User: The target is a YCII-related domain-containing protein from Microbacteriaceae.

Target sequence: MKVMLVMWSDGSYEGGDAEEDYAAWMRYEESLRTDGVLSDTAQFAEVEHARAVVTSISRHPDAEPQPSPALSGYYLLDVADLDAAADYARRAPLYGTVEVRPIVEY

Starting nanobody, numbered sequentially along its chain: EVQLLESGGGLVQPGGSLRLSCAASGFDISDYPMSWVRQAPGKGPEWVSGILGLLGTKYYARSVKGRFTISRDNSKNTLYLQMNSLRAEDTAVYYCARINPNKELDTVNEGIEYRGQGTLVTVSS

The two are predicted to dock like this:
């Protein structure tokens, strides 16, 4: 099944050793690659480059939605079940929350 | 056979810029964590910058953050290091490296599987 891991940084990490962060993330990505579960991944650009756009047919045309600075990226997985996806999410070296979002398959 | 060939080094004045290139062969650079490491005369190797293979997240040592930019061109299988606002302390041999992510690492240098011959950067008045 296809499941998206959506990465939400909580901002509690106030800096650290970039080399250590790099090492932790490379081990995480290698585990996804070795297990053959990774379909796609991307890091989002900084939030100041993001837009939230109210649709032309919205019932709330005056809404002022704001993109969240916490949303950092995603991993799209192909896994046996949601529990397997949750296990991968738990391992992410992220100070924050990983949303485990199954993709609808029609 | 894995090969890494660095180029673009040279002599430059302080405040100047250089762009280093690393042509990779025998593997796809988008599949592996890649790094730039430098070694100044009489010093040990120092990790400069890295890029994740899959996500492509870029990391910089504090000494170069804001001045150097790592990038890659997957169609040319080439890694780059754009070096701006160069300082005398940036003088070193610069190596392109493929990192083995399976090792438990205290430092990136301990995980170097392959590196090139290096390219000399000299920053002098």
């Amino acid at each position: 099944m296809k499941v998206m891991l959506v990465m939400w940084s909580d901002g509690s990490y106030e800096g650290g050793d970039a080399e250590e962060d790099y090492a932790a993330w490379m081990r995480y990505e290698e585990s996804l690659r070795t297990d053959g579960v990774l379909s796609d991944t991307a890091q989002f650009a900084e939030v100041e480059h993001a837009r939230a756009v109210v649709t032309s047919i919205s019932r709330h045309p005056d809404a002022e939605p704001q993109p969240s600075p916490a949303l950092s990226g995603y991993y799209l997985l192909d896994v046996a079940d949601l529990d397997a996806a949750a296990d991968y999410a738990r391992r992410a070296p992220l100070y924050g929350t990983v949303e485990v979002r199954p993709i609808v398959e029609y | 056979e894995v090969q890494l060939l660095e180029s673009g080094g040279g002599l430059v004045q302080p405040g100047g810029s250089l762009r280093l290139s690393c042509a990779a062969s025998g593997f796809d650079i988008s599949d592996y964590p890649m790094s730039w490491v430098r070694q100044a005369p009489g010093k040990g190797p120092e990790w400069v910058s890295g890029i994740l293979g899959l996500l492509g997240t870029k990391y910089y040592a504090r000494s170069v953050k804001g001045r150097f930019t790592i990038s890659r061109d997957n169609s040319k299988n080439t890694l780059y290091l754009q070096m701006n606002s160069l300082r005398a302390e940036d003088t070193a041999v610069y190596y392109c490296a493929r990192i083995n992510p399976n090792k438990e690492l205290d430092t990136v240098n301990e995980g170097i599987e392959y590196r090139g011959q290096g390219t000399l950067v000299t920053v002098s008045s």

All structures and binding effects here are computed predictions, not measurements.

Would the L55Y mutant outcompete the starting nanobody for the target?

Model: Plausibly not; they are predicted to be evenly matched. In CDR2, Leu55 makes a backbone hydrogen bond with target Glu29 and rests against Thr41, Ala42 and Gln43. Tyr55 instead hydrogen-bonds to target Asp40 and the Ser39 backbone, lying against Asp40 and Thr41. The exchange appears to break even, and the start remains the parent sequence.

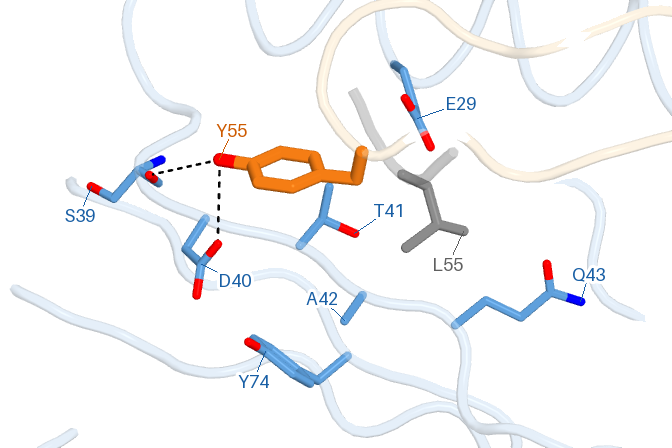
L55Y, with the old side chain gray, the new one orange and target residues, including Glu29, Ser39 and Asp40, blue. Throughout, dashed lines are the polar contacts of just the one model drawn; only those that persist from model to model count as bonds in the text.

User: What is your verdict on L105G/G111L: a help, a hindrance or neither?

Model: A predicted help. In CDR3, Leu105 only grazes target Arg27, whereas Gly105 makes a backbone hydrogen bond with it. Leu111 brushes target Met26 and Arg27, where Gly111 has no lasting contact. Binder Pro101 also gains packing and a backbone hydrogen bond with Arg27, and binder Asn102 gains a hydrogen bond to target Glu30. The loop may settle better against the target helix, though neither mutation can be credited alone. This mutant becomes the parent sequence.

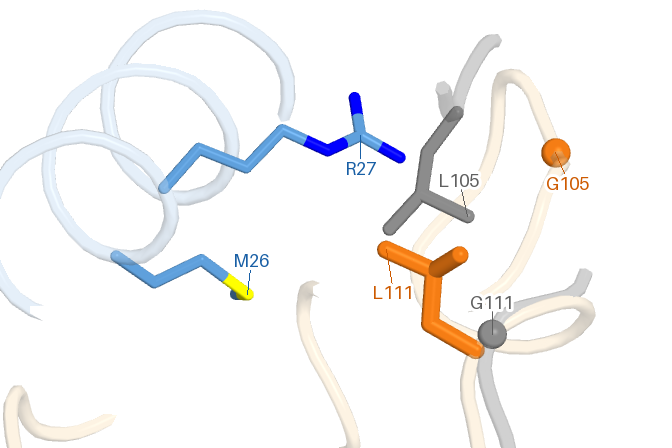
L105G/G111L beside target Met26 and Arg27.

User: Describe how P33M/L111V binds compared with the parent sequence.

Model: It is predicted to bind far more weakly. Pro33 in CDR1 normally sits against target Tyr22 and Met26, while binder Leu111 is peripheral. The mutant cannot be placed reliably, so its contacts are unknown. A long methionine may not fit where the compact proline ring does.

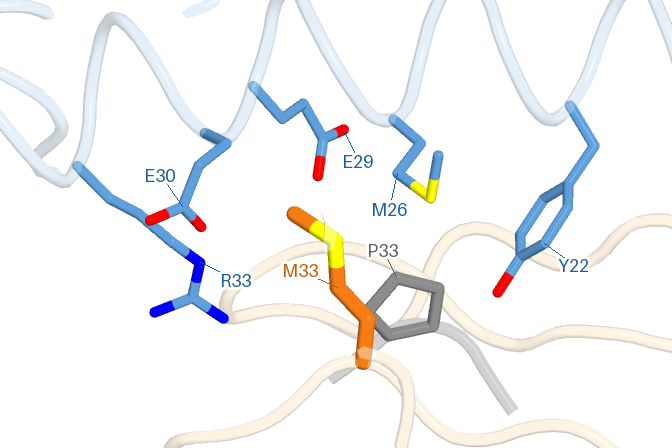
P33M with target residues including Tyr22 and Met26.

User: In the model, does L52F/P101T tighten or loosen the complex?

Model: It loosens the modelled complex greatly. Binder Leu52 normally nestles among target Tyr22, Trp25, Met26 and Glu29, and binder Pro101 covers Met26, Arg27 and Glu30. No dependable binding geometry emerges for the mutant. A bulkier ring at 52 or a more flexible, polar residue at 101 could each spoil the fit to this helix.

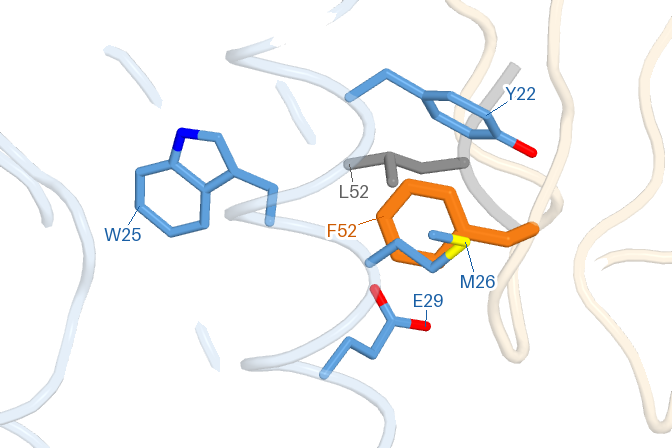
L52F among target Tyr22, Trp25, Met26 and Glu29.

User: Would Y59L/P101D outcompete the parent sequence?

Model: No, it is expected to lose badly. It gives up binder Tyr59, which lies against target Asp21 and Tyr22, along with the binder's Pro101. Aspartate at 101 could be repelled by target Glu30, but the mutant's placement is too uncertain to confirm that.

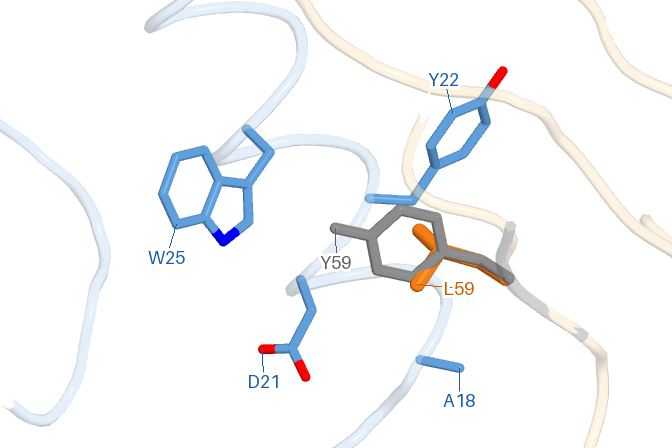
Y59L, laid onto the parent's pose, near target Ala18, Asp21, Tyr22 and Trp25.

User: Is G56Q/T107K a help, a hindrance or neither?

Model: Neither, really, in the predictions. Binder Gly56 skims target Gln43, and Gln56 finds no steady partner. Binder Thr107 grazes target Glu19, while Lys107 only brushes Asp17 and Glu19 despite its complementary charge. Binder Leu55 adds packing against target Glu29, without evident benefit. The parent sequence stays.

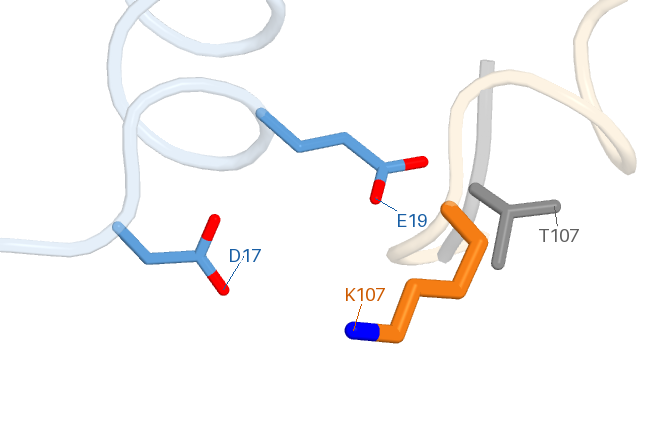
T107K near target Asp17 and Glu19.

User: How does G105P bind compared with the parent sequence?

Model: More weakly, according to the model. The backbone hydrogen bond between binder Gly105 and target Arg27 disappears, and Pro105 makes no lasting contact. Binder Pro101 also loses its hold on Arg27, and binder Ile51 its backbone hydrogen bond to target Tyr22. Proline's restricted backbone probably disfavors the loop shape that glycine allows.

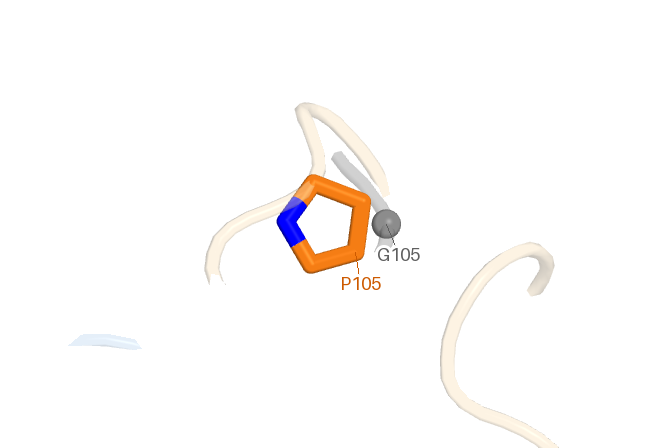
G105P, with no target residue close enough to be drawn.

User: Does P33L/T57Y tighten or loosen the modelled complex?

Model: It is predicted to loosen it severely. The mutations replace binder Pro33, against target Tyr22 and Met26, and binder Thr57, which hydrogen-bonds to target Gln43. Both replacements are larger, so crowding is plausible, but there is no trustworthy mutant complex to inspect.

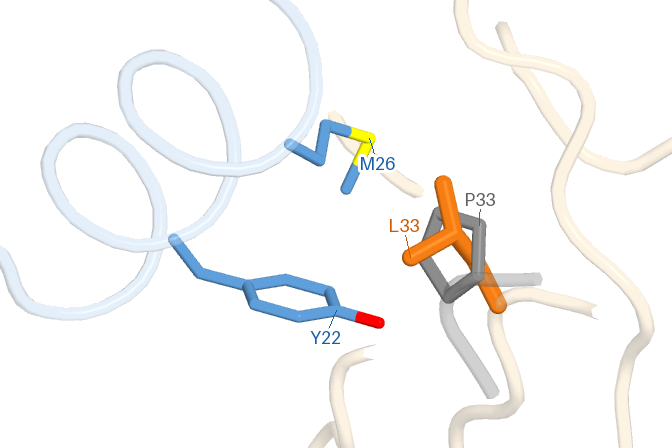
P33L beside target Tyr22 and Met26.

User: Would G56T/Y59L outcompete the parent sequence?

Model: No, the prediction is that it would lose. Binder Thr56 turns glycine's faint contact with target Gln43 into a backbone hydrogen bond, and binder Leu59 still meets target Asp21 and Tyr22. However, binder Pro33 loses its packing against Tyr22, and binder Pro101 against target Arg27. Those losses may outweigh the new bond, and either mutation could cause them.

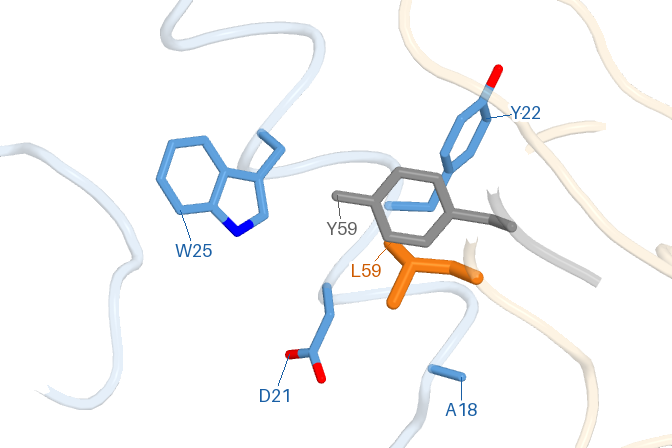
Y59L near target Ala18, Asp21, Tyr22 and Trp25.

User: What is your verdict on P33K/G105A?

Model: A large predicted hindrance. Lysine puts a long, charged side chain where binder Pro33 meets the largely nonpolar target Tyr22 and Met26. Alanine may also restrict the backbone where binder Gly105 bonds to target Arg27. Both explanations are tentative, since the mutant finds no convincing position on the target.

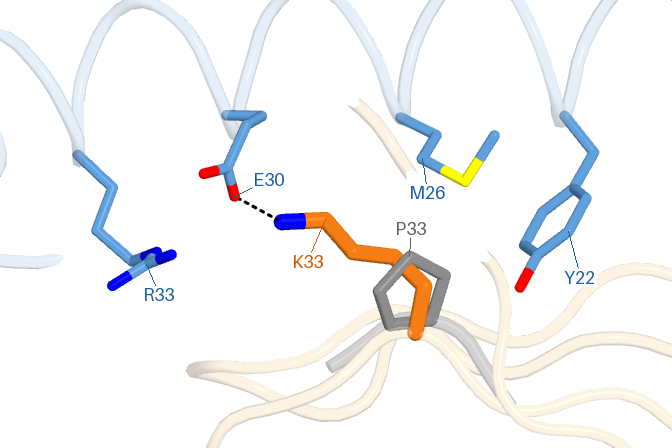
P33K with target Tyr22, Met26, Glu30 and Arg33.

User: Describe how P101W binds relative to the parent sequence.

Model: Its computed binding is far weaker. Binder Pro101 contacts target Met26, Arg27 and Glu30, with a backbone hydrogen bond to Arg27, while Trp101 keeps only the Glu30 contact. Binder Asn102 and Lys103 also lose their hydrogen bonds to Glu30 and Arg27, respectively. This single mutation suggests that a bulky residue here unseats the neighboring stretch of CDR3.

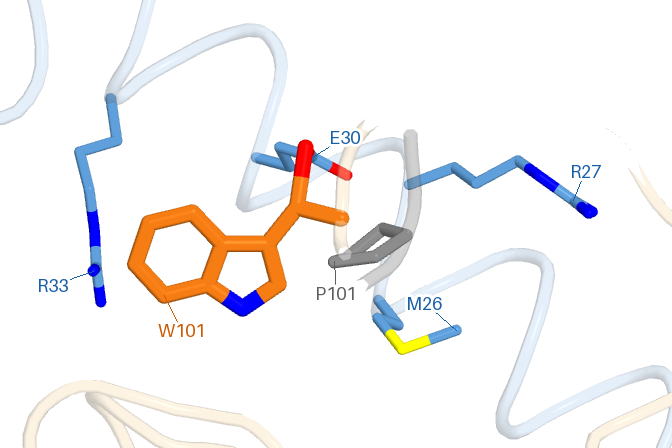
P101W beside target Met26, Arg27, Glu30 and Arg33.

User: In the model, does L55S tighten or loosen the complex?

Model: It tightens the modelled complex. In the parent sequence, Leu55 leans on target Ala42, Gln43 and Tyr75. Ser55 gives up that packing, keeps the backbone hydrogen bond to target Glu29 and adds another through its hydroxyl. A small donor seems to suit this carboxylate, even though binder Ile51 loses its backbone bond to target Tyr22. L55S joins the parent sequence.

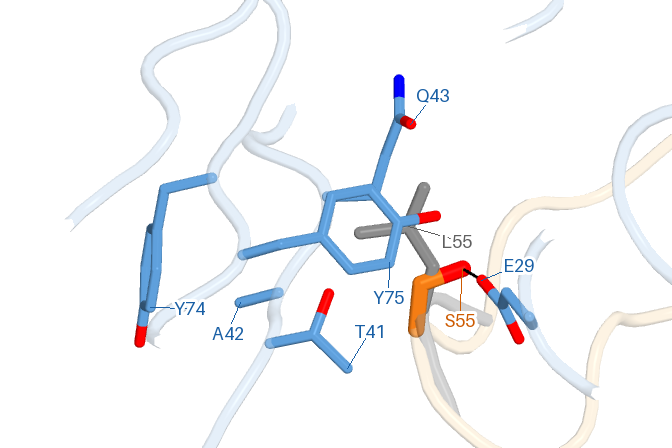
L55S with target residues including Glu29, Ala42, Gln43 and Tyr75.

User: Would S55T/P101V outcompete this parent sequence?

Model: No, it is expected to lose. Binder Thr55 still hydrogen-bonds to target Glu29 and adds packing against Thr41 and Tyr75, but lacks serine's backbone bond. Binder Val101 keeps proline's contacts except the packing against target Arg27. Binder Asn102 and Lys103 lose their hydrogen bonds to the helix, so even modest changes of shape appear able to disturb the polar contacts.

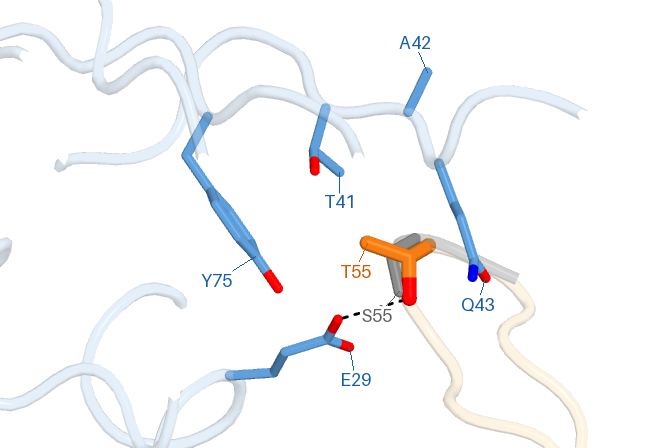
S55T with target residues including Glu29, Thr41 and Tyr75.

User: Does P101I/G105L help binding, hinder it or neither?

Model: It hinders predicted binding. Binder Ile101 retains target Met26 and Glu30 but loses Arg27, and the hydrogen bonds from binder Asn102 and Lys103 vanish again. Binder Leu105 only grazes Arg27, as Gly105 now does in the parent sequence. New packing between binder Leu54 and target Arg33 apparently fails to compensate. The losses resemble those of P101W, though G105L may contribute.

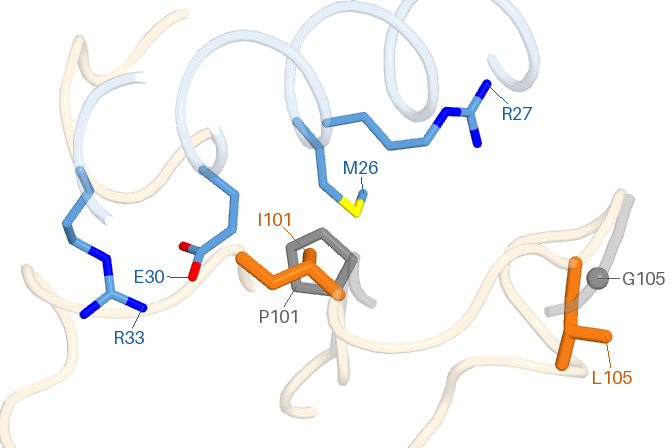
P101I/G105L near target Met26, Arg27, Glu30 and Arg33.

User: How does S55Y/T57Y bind compared with the parent sequence?

Model: Far more weakly, by prediction. Binder Tyr55 trades serine's hydrogen bonds to target Glu29 for packing against Thr41 and Ala42. Binder Tyr57 still touches target Gln43 but lacks threonine's hydrogen bond, and binder Leu54 loses its packing against target Glu29 and Leu38. Aromatic bulk seems a poor substitute for these small polar side chains.

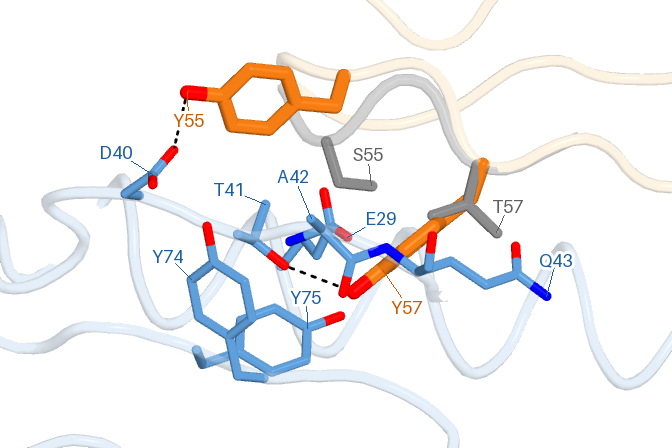
S55Y/T57Y, with the old binder laid onto the new pose, near target Glu29, Thr41, Ala42 and Gln43.

User: Does P33E/G105S tighten or loosen the complex?

Model: It loosens the computed complex. Binder Glu33 keeps proline's contact with target Met26 but loses Tyr22 and approaches the like-charged Glu29. Binder Ser105 gains a backbone hydrogen bond to target Arg27, and binder Ile51 regains its bond to Tyr22. However, binder Asp106 now presses against target Glu20, another acidic pair, while binder Pro101 releases Arg27 and binder Leu54 loses its backbone bond to Glu29. Charge repulsion plausibly contributes.

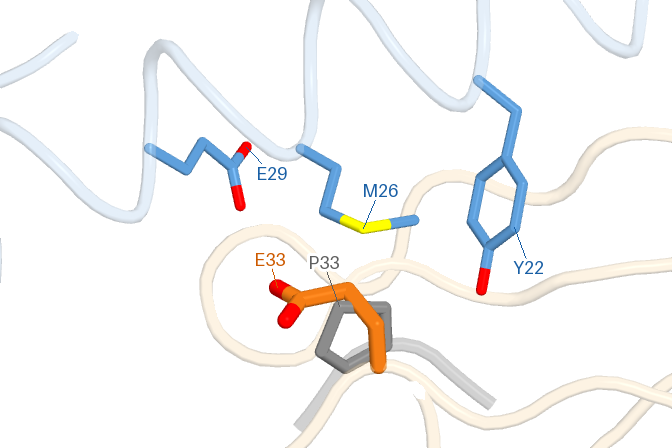
P33E beside target Tyr22, Met26 and Glu29.

User: Would G50W/T57Y outcompete the parent sequence?

Model: No, it is predicted to lose by a wide margin. Binder Gly50 lies just within reach of target Tyr22, perhaps leaving no room for tryptophan, and T57Y removes the threonine that hydrogen-bonds to target Gln43. The mutant's arrangement is unresolved, so contacts cannot settle the cause.

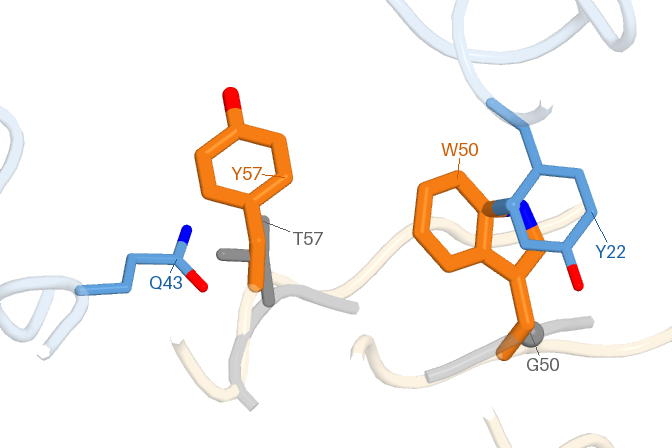
G50W/T57Y with target Tyr22 and Gln43.

User: Which design ranks highest overall, and what does this target want from a binder?

Model: L55S/L105G/G111L ranks highest, with a confidently modelled interface and far better predicted binding than the start.

Its sequence: EVQLLESGGGLVQPGGSLRLSCAASGFDISDYPMSWVRQAPGKGPEWVSGILGLSGTKYYARSVKGRFTISRDNSKNTLYLQMNSLRAEDTAVYYCARINPNKEGDTVNELIEYRGQGTLVTVSS

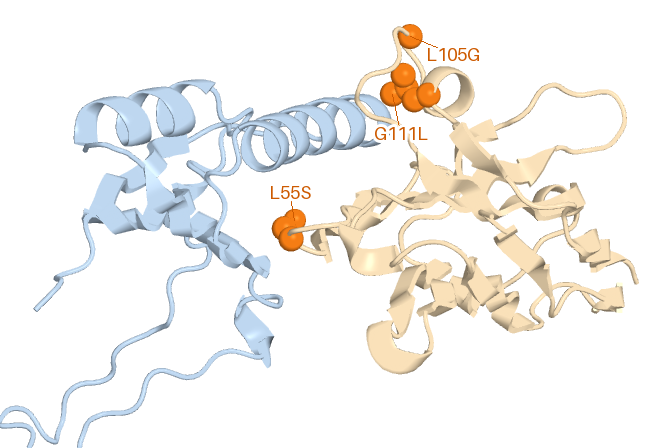
The whole final complex, with the target pale blue, the binder pale orange and side chains that differ from the start as orange spheres.

The predictions favor a close, largely nonpolar fit around target Tyr22 and Met26, supplied by binder Pro33, Trp47, Leu52, Tyr59, Ile99, Pro101 and Val108. Binder Met34 and Ser35 add hydrogen bonds to Tyr22.

In CDR2, they favor small hydroxyl side chains: Ser55 facing target Glu29 and, less directly tested, Thr57 facing target Gln43. In CDR3, they favor compact Pro101, with Asn102 bonding to target Glu30 and Lys103 making a backbone bond with target Arg27. Binder Gly105 and Leu111 are favored as a pair.

They argue most clearly against tryptophan at binder position 101 and proline at 105. Replacing binder Pro33 or Tyr59, adding bulk at 50, 52 or 57, and placing acids near the target's glutamates also look unfavorable, although that evidence comes only from paired mutations.